The binder covers a stretch of β-sheet and the adjoining loops on a MaoC family dehydratase from Actinomycetes. The middle of this surface is largely nonpolar, and its rim is rich in arginine.

Target sequence: MVVVGTEAEPLRALVGRHLGFSDWMSVDQEQVDRFAAATGDQQWIHVDPKRAADGPFGGTVVHGFLILALTSRVLEQVLVCEGVRLKVNYGCDRIRFLTPVPVGSRIRAGVTLRGVQPIRDGVQLALLLTYQVEGTRVPACVAQVLVHNYA

Starting design, a 93-residue minibinder: DEYVETPTVDLDDIDIDADDIGEDIDVVVNIWPTFIIVMFYDAEDDLGNLLDLVVVTVTNIDAEDDEYAPDKYETEVYVEGDDLVIDLYKKSN

Computed backbone of the complex, before any changes:
């Protein structure tokens, strides 16, 4: 795990480096159904296993935004935040949802530090997340996310 | 250094002017065993403003290396016509 705080200077030597991988995580139908209910995205490809079995993916698939929503869990496993009172998901620069993720798959993310910048009372981190499905050769999701760590 | 593979990106497909590469646009390549991530940054933005990214499959990166192996490989990036060309090399160390 990599230690991060609220100041940019200690992190500058890490820019460009792979910081680590999250653990493998499973995303099951119950979790997908809860996400669908919470967001209103009830499309049959996510929530109707019978119909989806005859559909374009051969079964239900996880919402792309659910994959991205795992980011805070991923960062908790890769980064140790010291001296940080508040962490905020500030934004994303680019997101690509590249391949469908079958419900029940195991997924994880690699994290690369792309940039650091001082901000008022803290630091902005630019982090590249590469979400992988176990047993595949192309990532499911690639995203550059911006996180603020406040003192 | 040992030549590995030469993936390409069609710049017309992503609405990037080939003349801007190396001028107003910097290219960064993130290397994985079965794909590379090609990232296009605004050259004048200290915050690392990511303009676009493309994932390109590759086949000749050694599967026994770490799943993310930037220290073992390097790239030479240049433009030929409307293509971004990315020569991959395995470092001899």
């Amino acid at each position: 795990m990599v230690v991060v705080g609220t100041e940019a200077e200690p992190l500058r030597a890490l820019v460009g480096r792979h910081l680590g991988f999250s653990d493998w995580m499973s995303v099951d139908q119950e979790q997908v159904d809860r996400f669908a209910a919470a967001t209103g995205d009830q499309q049959w490809i996510h929530v109707d296993p019978k119909r989806a079995a005859d559909g374009p993916f051969g079964g239900t698939v996880v919402h792309g935004f659910l994959i991205l929503a795992l980011t805070s869990r991923v960062l908790e496993q890769v980064l140790v935040c010291e001296g940080v009172r508040l962490k905020v998901n500030y934004g994303c620069d680019r997101i690509r949802f590249l391949t469908p993720v079958p419900v029940g798959s195991r997924i994880r993310a690699g994290v690369t530090l792309r940039g650091v910048q001082p901000i008022r009372d803290g630091v902005q981190l630019a982090l590249l997340l590469t979400y992988q499905v176990e047993g595949t050769r192309v990532p499911a999701c690639v995203a550059q996310v911006l996180v603020h760590n406040y003192a | 250094d040992e030549y590995v593979e030469t993936p390409t990106v069609d710049l017309d497909d992503i609405d990037i002017d080939a003349d801007d590469i190396g001028e107003d646009i910097d290219v960064v390549v993130n290397i994985w065993p079965t794909f590379i991530i090609v990232m296009f940054y605004d050259a004048e933005d200290d915050l690392g403003n990511l303009l676009d990214l493309v994932v390109v499959t590759v086949t000749n990166i050694d599967a026994e290396d770490d799943e993310y192996a930037p220290d073992k490989y390097e790239t030479e990036v240049y433009v030929e016509g409307d293509d971004l060309v990315i020569d991959l090399y395995k470092k001899s160390n």

Every structure described here is a model, and each gain, loss or lack of change is estimated by computation rather than measured.

At the start, binder residues W32, F35, I37 and M39 lie across target F21, L128, T130, P139 and V142. The binder segment from L50 to V55 follows target D93 to L98, with a backbone hydrogen bond from binder L51 to target R94.

The first mutant is N49->K, at a binder loop position with no consistent target contact. Predicted affinity rises, and K49 is kept. The lysine only grazes target D93, but the backbone of neighboring binder L50 gains a hydrogen bond to that residue. A positive charge near the aspartate may help settle the loop.

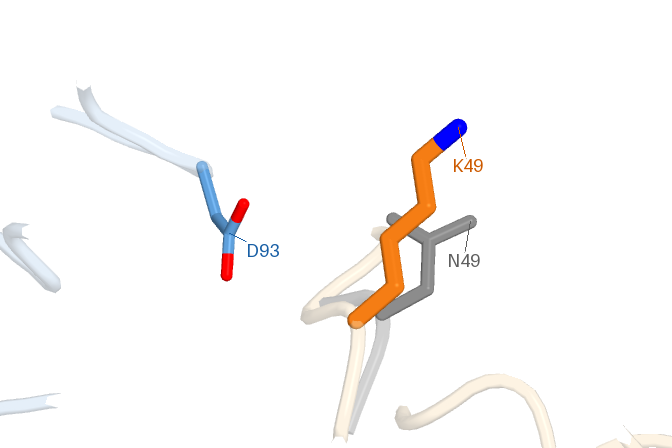
Binder N49->K beside target D93, with the old side chain in gray, the new one in orange and the target in blue. The close-ups each come from a single predicted structure, whose polar contacts are dashed; the text follows the consensus of the predictions, so the two can differ.

The next mutant combines K49->H with T57->E. Binder K49 brushes target D93, and the strand residue T57 brushes target V138. The pair is computed to be favorable, and both replacements are carried forward. H49 rests against target D93 and hydrogen-bonds to it, while E57 lies on V138 and forms a salt bridge with R137. The backbone of binder V58 also bonds to R137. Firmer polar contacts at both sites probably help, though their shares cannot be separated.

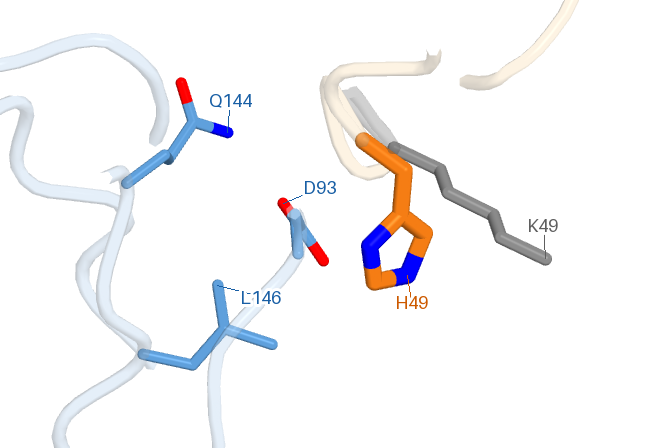
Binder K49->H with target D93, Q144 and L146.

F35->Y comes with I86->V, both in binder strands. F35 sits against target T130, V138 and P139, whereas I86 is off the interface. Predicted affinity falls relative to the best design so far. Y35 keeps the same partners, although binder D52 loses a salt bridge to target R94. The hydroxyl may be costly to bury, or the smaller valine may loosen the binder's fold; the contacts do not settle it.

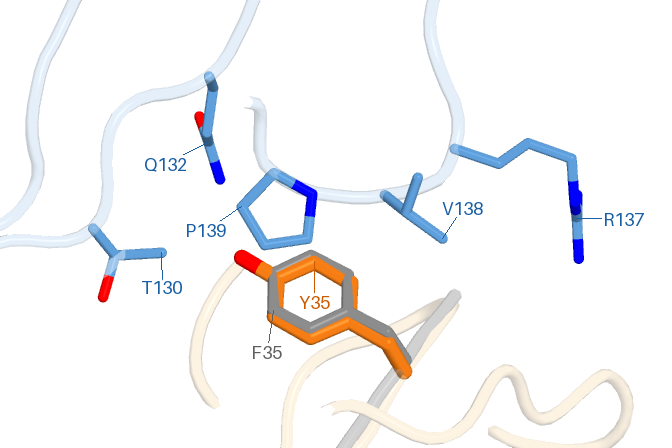
Binder F35->Y among target T130, V138 and P139.

In V28->D with L50->T, the binder's strand valine starts out just within reach of target R114, and its loop leucine lies over target D93, R94 and Q144. This mutant is predicted to be harmful. D28 gains a salt bridge to R114 and T50 a hydrogen bond to Q144, but the leucine's packing disappears, as do the hydrogen bonds from binder Y41 to R114 and Q144. The new polar contacts seem to compete with existing ones.

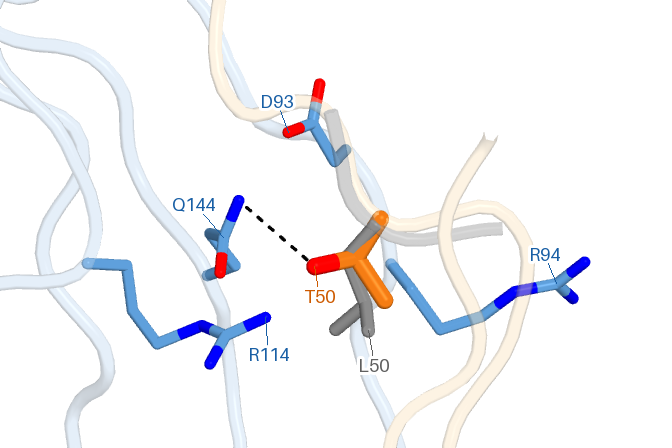
Binder L50->T with target D93, R94, R114 and Q144.

Another mutant carries E57->D, I61->T and E67->N. Binder E57 contacts target R137 and V138; of the two loop residues, I61 has no lasting partner and E67 skims target F21. The combination is computed to be unfavorable. D57 still meets V138 but loses the salt bridge, and neither new loop residue engages the target. Aspartate's shorter reach is one plausible cause.

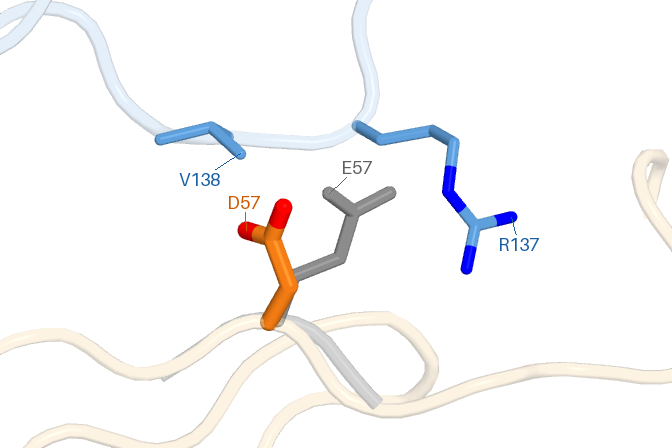
Binder E57->D beside target R137 and V138.

H49->Q and V55->L replace the binder histidine bonded to target D93 and a strand valine resting on target L98 and P139. Here predicted affinity falls. Q49 hardly reaches D93, and the backbone bond from binder L50 to D93 is lost, while L55 adds target V138 to its partners. The weaker hold on D93, the extra bulk at binder position 55, or both could be responsible.

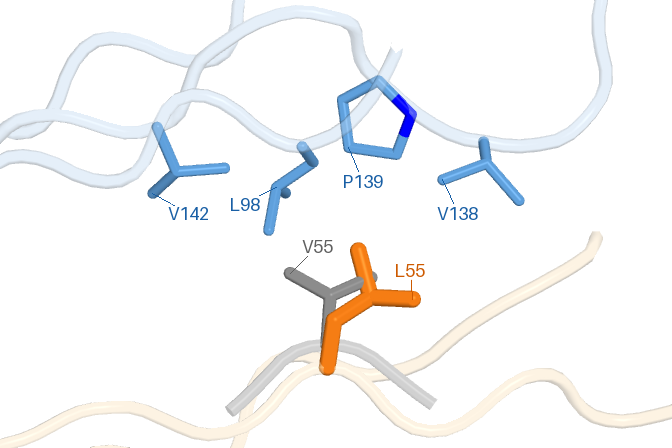
Binder V55->L with target L98, V138, P139 and V142.

Two binder loops change in L47->A with I61->L. L47 leans on target Q117, and I61 makes no regular contact. The pair is predicted to be harmless but no improvement, so it is not kept. A47 lightly touches target G115, Q117, Q124 and A126, and L61 stays clear. A large side chain at binder position 47 appears dispensable.

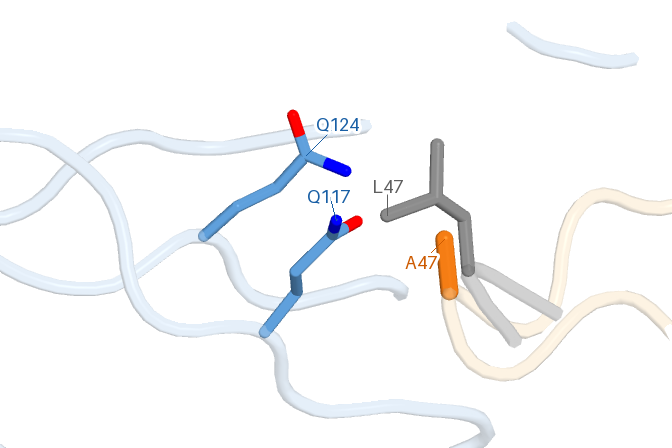
Binder L47->A near target Q117 and Q124.

W32->Q with F35->M changes two strand aromatics. Binder W32 covers target F21, T130 and Q132, and F35 covers T130, V138 and P139. Predicted affinity falls sharply. The mutant cannot be placed reliably on the target, so its contacts are unknown. The rings probably supply a broad, rigid packing surface that flexible side chains cannot match, though neither replacement is tested alone.

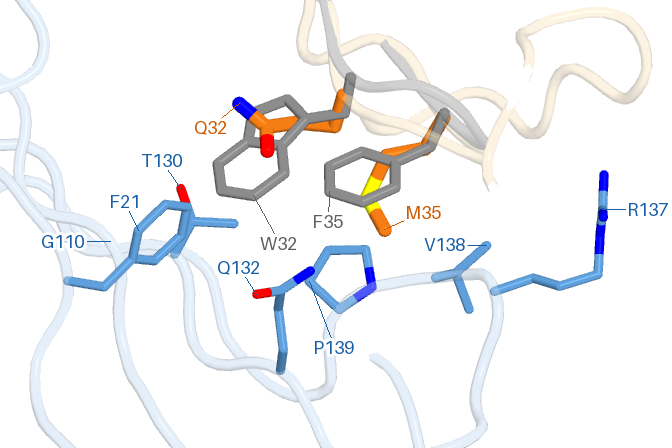
Binder W32->Q and F35->M, laid onto the earlier design's pose, with target F21, T130, Q132 and P139.

W32->Y alone alters the binder ring that lies on target F21, T130 and Q132. Predicted affinity is essentially unchanged, and W32 stays. Tyrosine retains those partners and adds a hydrogen bond to target H18, which suggests that a smaller aromatic can do the same job.

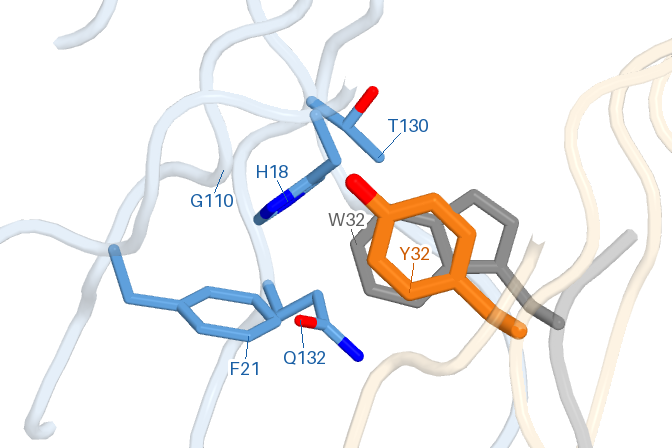
Binder W32->Y with target H18, F21, T130 and Q132.

Y68->F removes the hydroxyl from a binder loop residue lying against target H18 and F21. The effect is computed to be neutral, and the best design so far keeps Y68. Phenylalanine meets the same residues, so the ring seems sufficient for this contact.

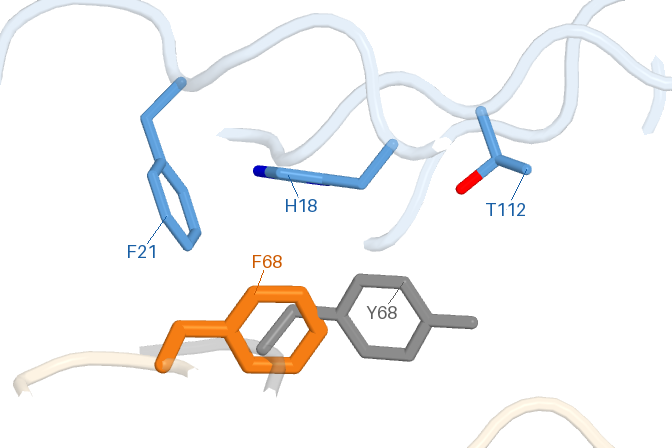
Binder Y68->F with target H18, F21 and T112.

E57->D is now paired with I61->L. Binder E57 bridges to target R137 and touches V138, while I61 has no stable target partner. The mutant is predicted to be harmful. This time D57 keeps the salt bridge and lies against both residues, and L61 remains uninvolved, so the contacts do not explain the decline. Since both D57 mutants fare worse and I61->L was part of a neutral one, aspartate is the likelier cause, perhaps through less comfortable geometry.

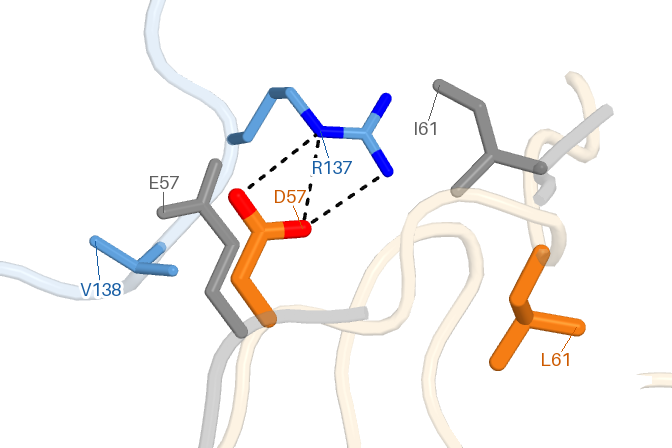
Binder E57->D and I61->L, with target R137 and V138.

N30->E and G48->A act on a binder strand residue touching target L128 and a loop glycine whose backbone bonds to target Q144. Together they are predicted to be helpful, and both join the best design so far. E30 trades the L128 contact for a hydrogen bond to target T112, and A48 preserves the backbone bond. Binder Y41 gains packing against Q144, although binder H49 lets go of target D93. The new hydrogen bond or a stiffer loop may account for the gain.

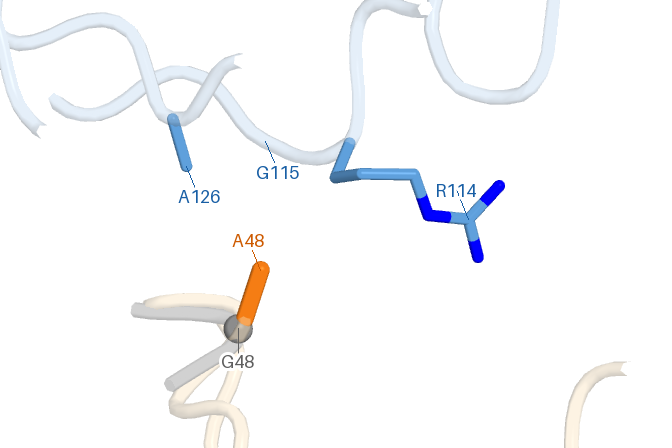
Binder G48->A near target R114, G115 and A126.

The following mutant contains W32->T, I37->Q and Y68->Q. Binder W32 contacts target F21, T130 and Q132; the strand residue I37 contacts T130 and V142; and Y68 contacts H18 and F21. It is computed to be strongly unfavorable. T32 and Q68 no longer hold on to the target, while Q37 hydrogen-bonds to T130 and still meets V142. Stripping both rings from around target F21 probably costs much, and a polar group at binder position 37 may add to the penalty.

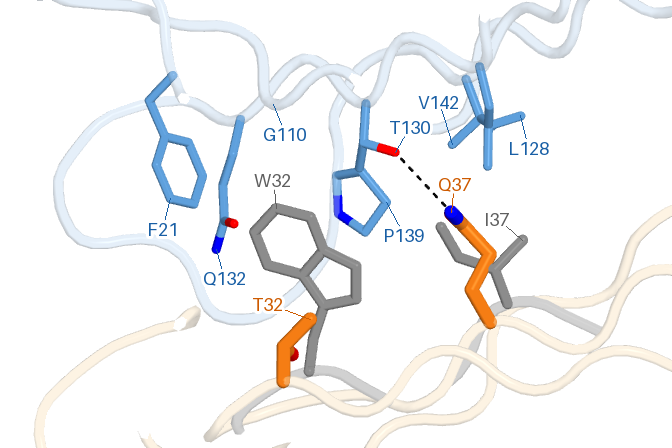
Binder W32->T and I37->Q with target F21, T130, Q132 and V142.

I25->V, L47->T and Y68->F arrive together. The binder's strand residue I25 is off the interface, L47 rests on target Q117, and Y68 on target H18 and F21. Predicted affinity rises, and all three are retained. The new residues have the same partners as the old, so the contacts offer no explanation. Y68->F was neutral alone in an earlier design, which hints at the other replacements or at the combination.

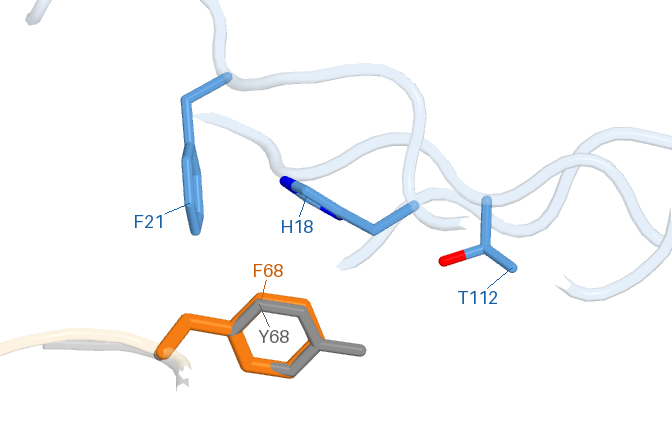
Binder Y68->F beside target H18, F21 and T112.

E30->N with V55->L changes the binder glutamate bonded to target T112 and the valine on target L98 and P139. A steep fall in predicted affinity follows, and the mutant is dropped. N30 returns to target L128 without the T112 bond, L55 again adds target V138, and binder T47 loses target Q117. Both L55 mutants fare worse despite that added contact, so leucine may fit poorly, but the lost hydrogen bond could matter as well.

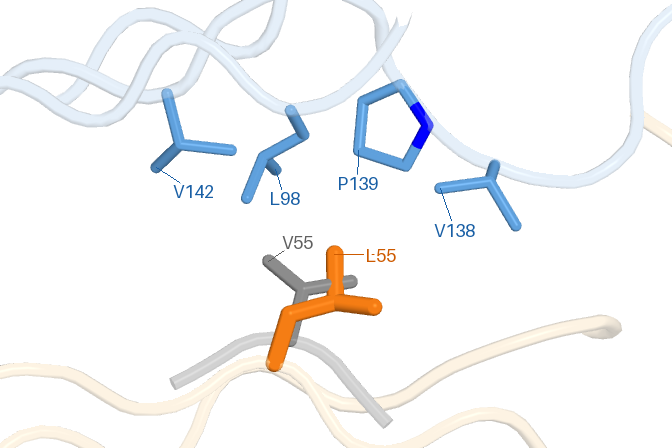
Binder V55->L among target L98, V138, P139 and V142.

The best design overall carries I25->V, N30->E, L47->T, G48->A, N49->H, T57->E and Y68->F. Its predicted affinity is far above that of the start, and its interface is modelled with confidence.

Final sequence: DEYVETPTVDLDDIDIDADDIGEDVDVVVEIWPTFIIVMFYDAEDDTAHLLDLVVVEVTNIDAEDDEFAPDKYETEVYVEGDDLVIDLYKKSN

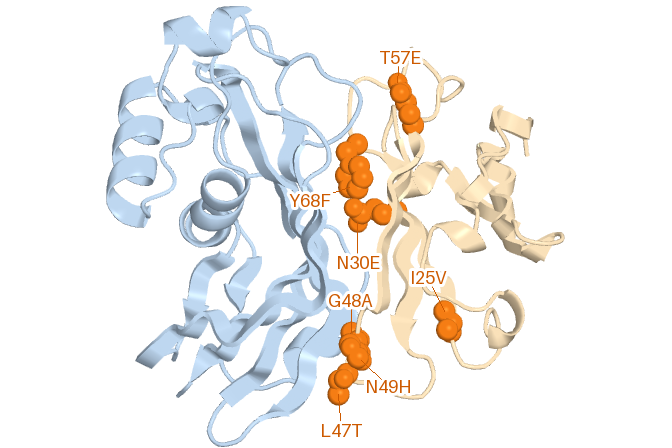
The final complex, with the target in pale blue, the binder in pale orange and the side chains that differ from the start as orange spheres.

For this target, the predictions favor a binder with an aromatic and aliphatic center. That means tryptophan or tyrosine at binder position 32 and phenylalanine or tyrosine at 68 around target F21, with F35 over target T130 and P139. Binder I37, M39, L53 and a compact V55 cover the remaining nonpolar surface.

At the rim, they favor glutamate at binder position 57 for target R137 and at 30 for target T112, along with binder D52 for target R94 and R96 and binder Y41 for target R114 and Q144. The preferred binder loop has T47, A48, H49 and L50, although position 47 appears tolerant. Most of these preferences come from combined replacements. With that caveat, the predictions argue against removing the central rings, shortening E57, enlarging F35 or V55, and adding polar contacts at the expense of those that L50 and Y41 already make.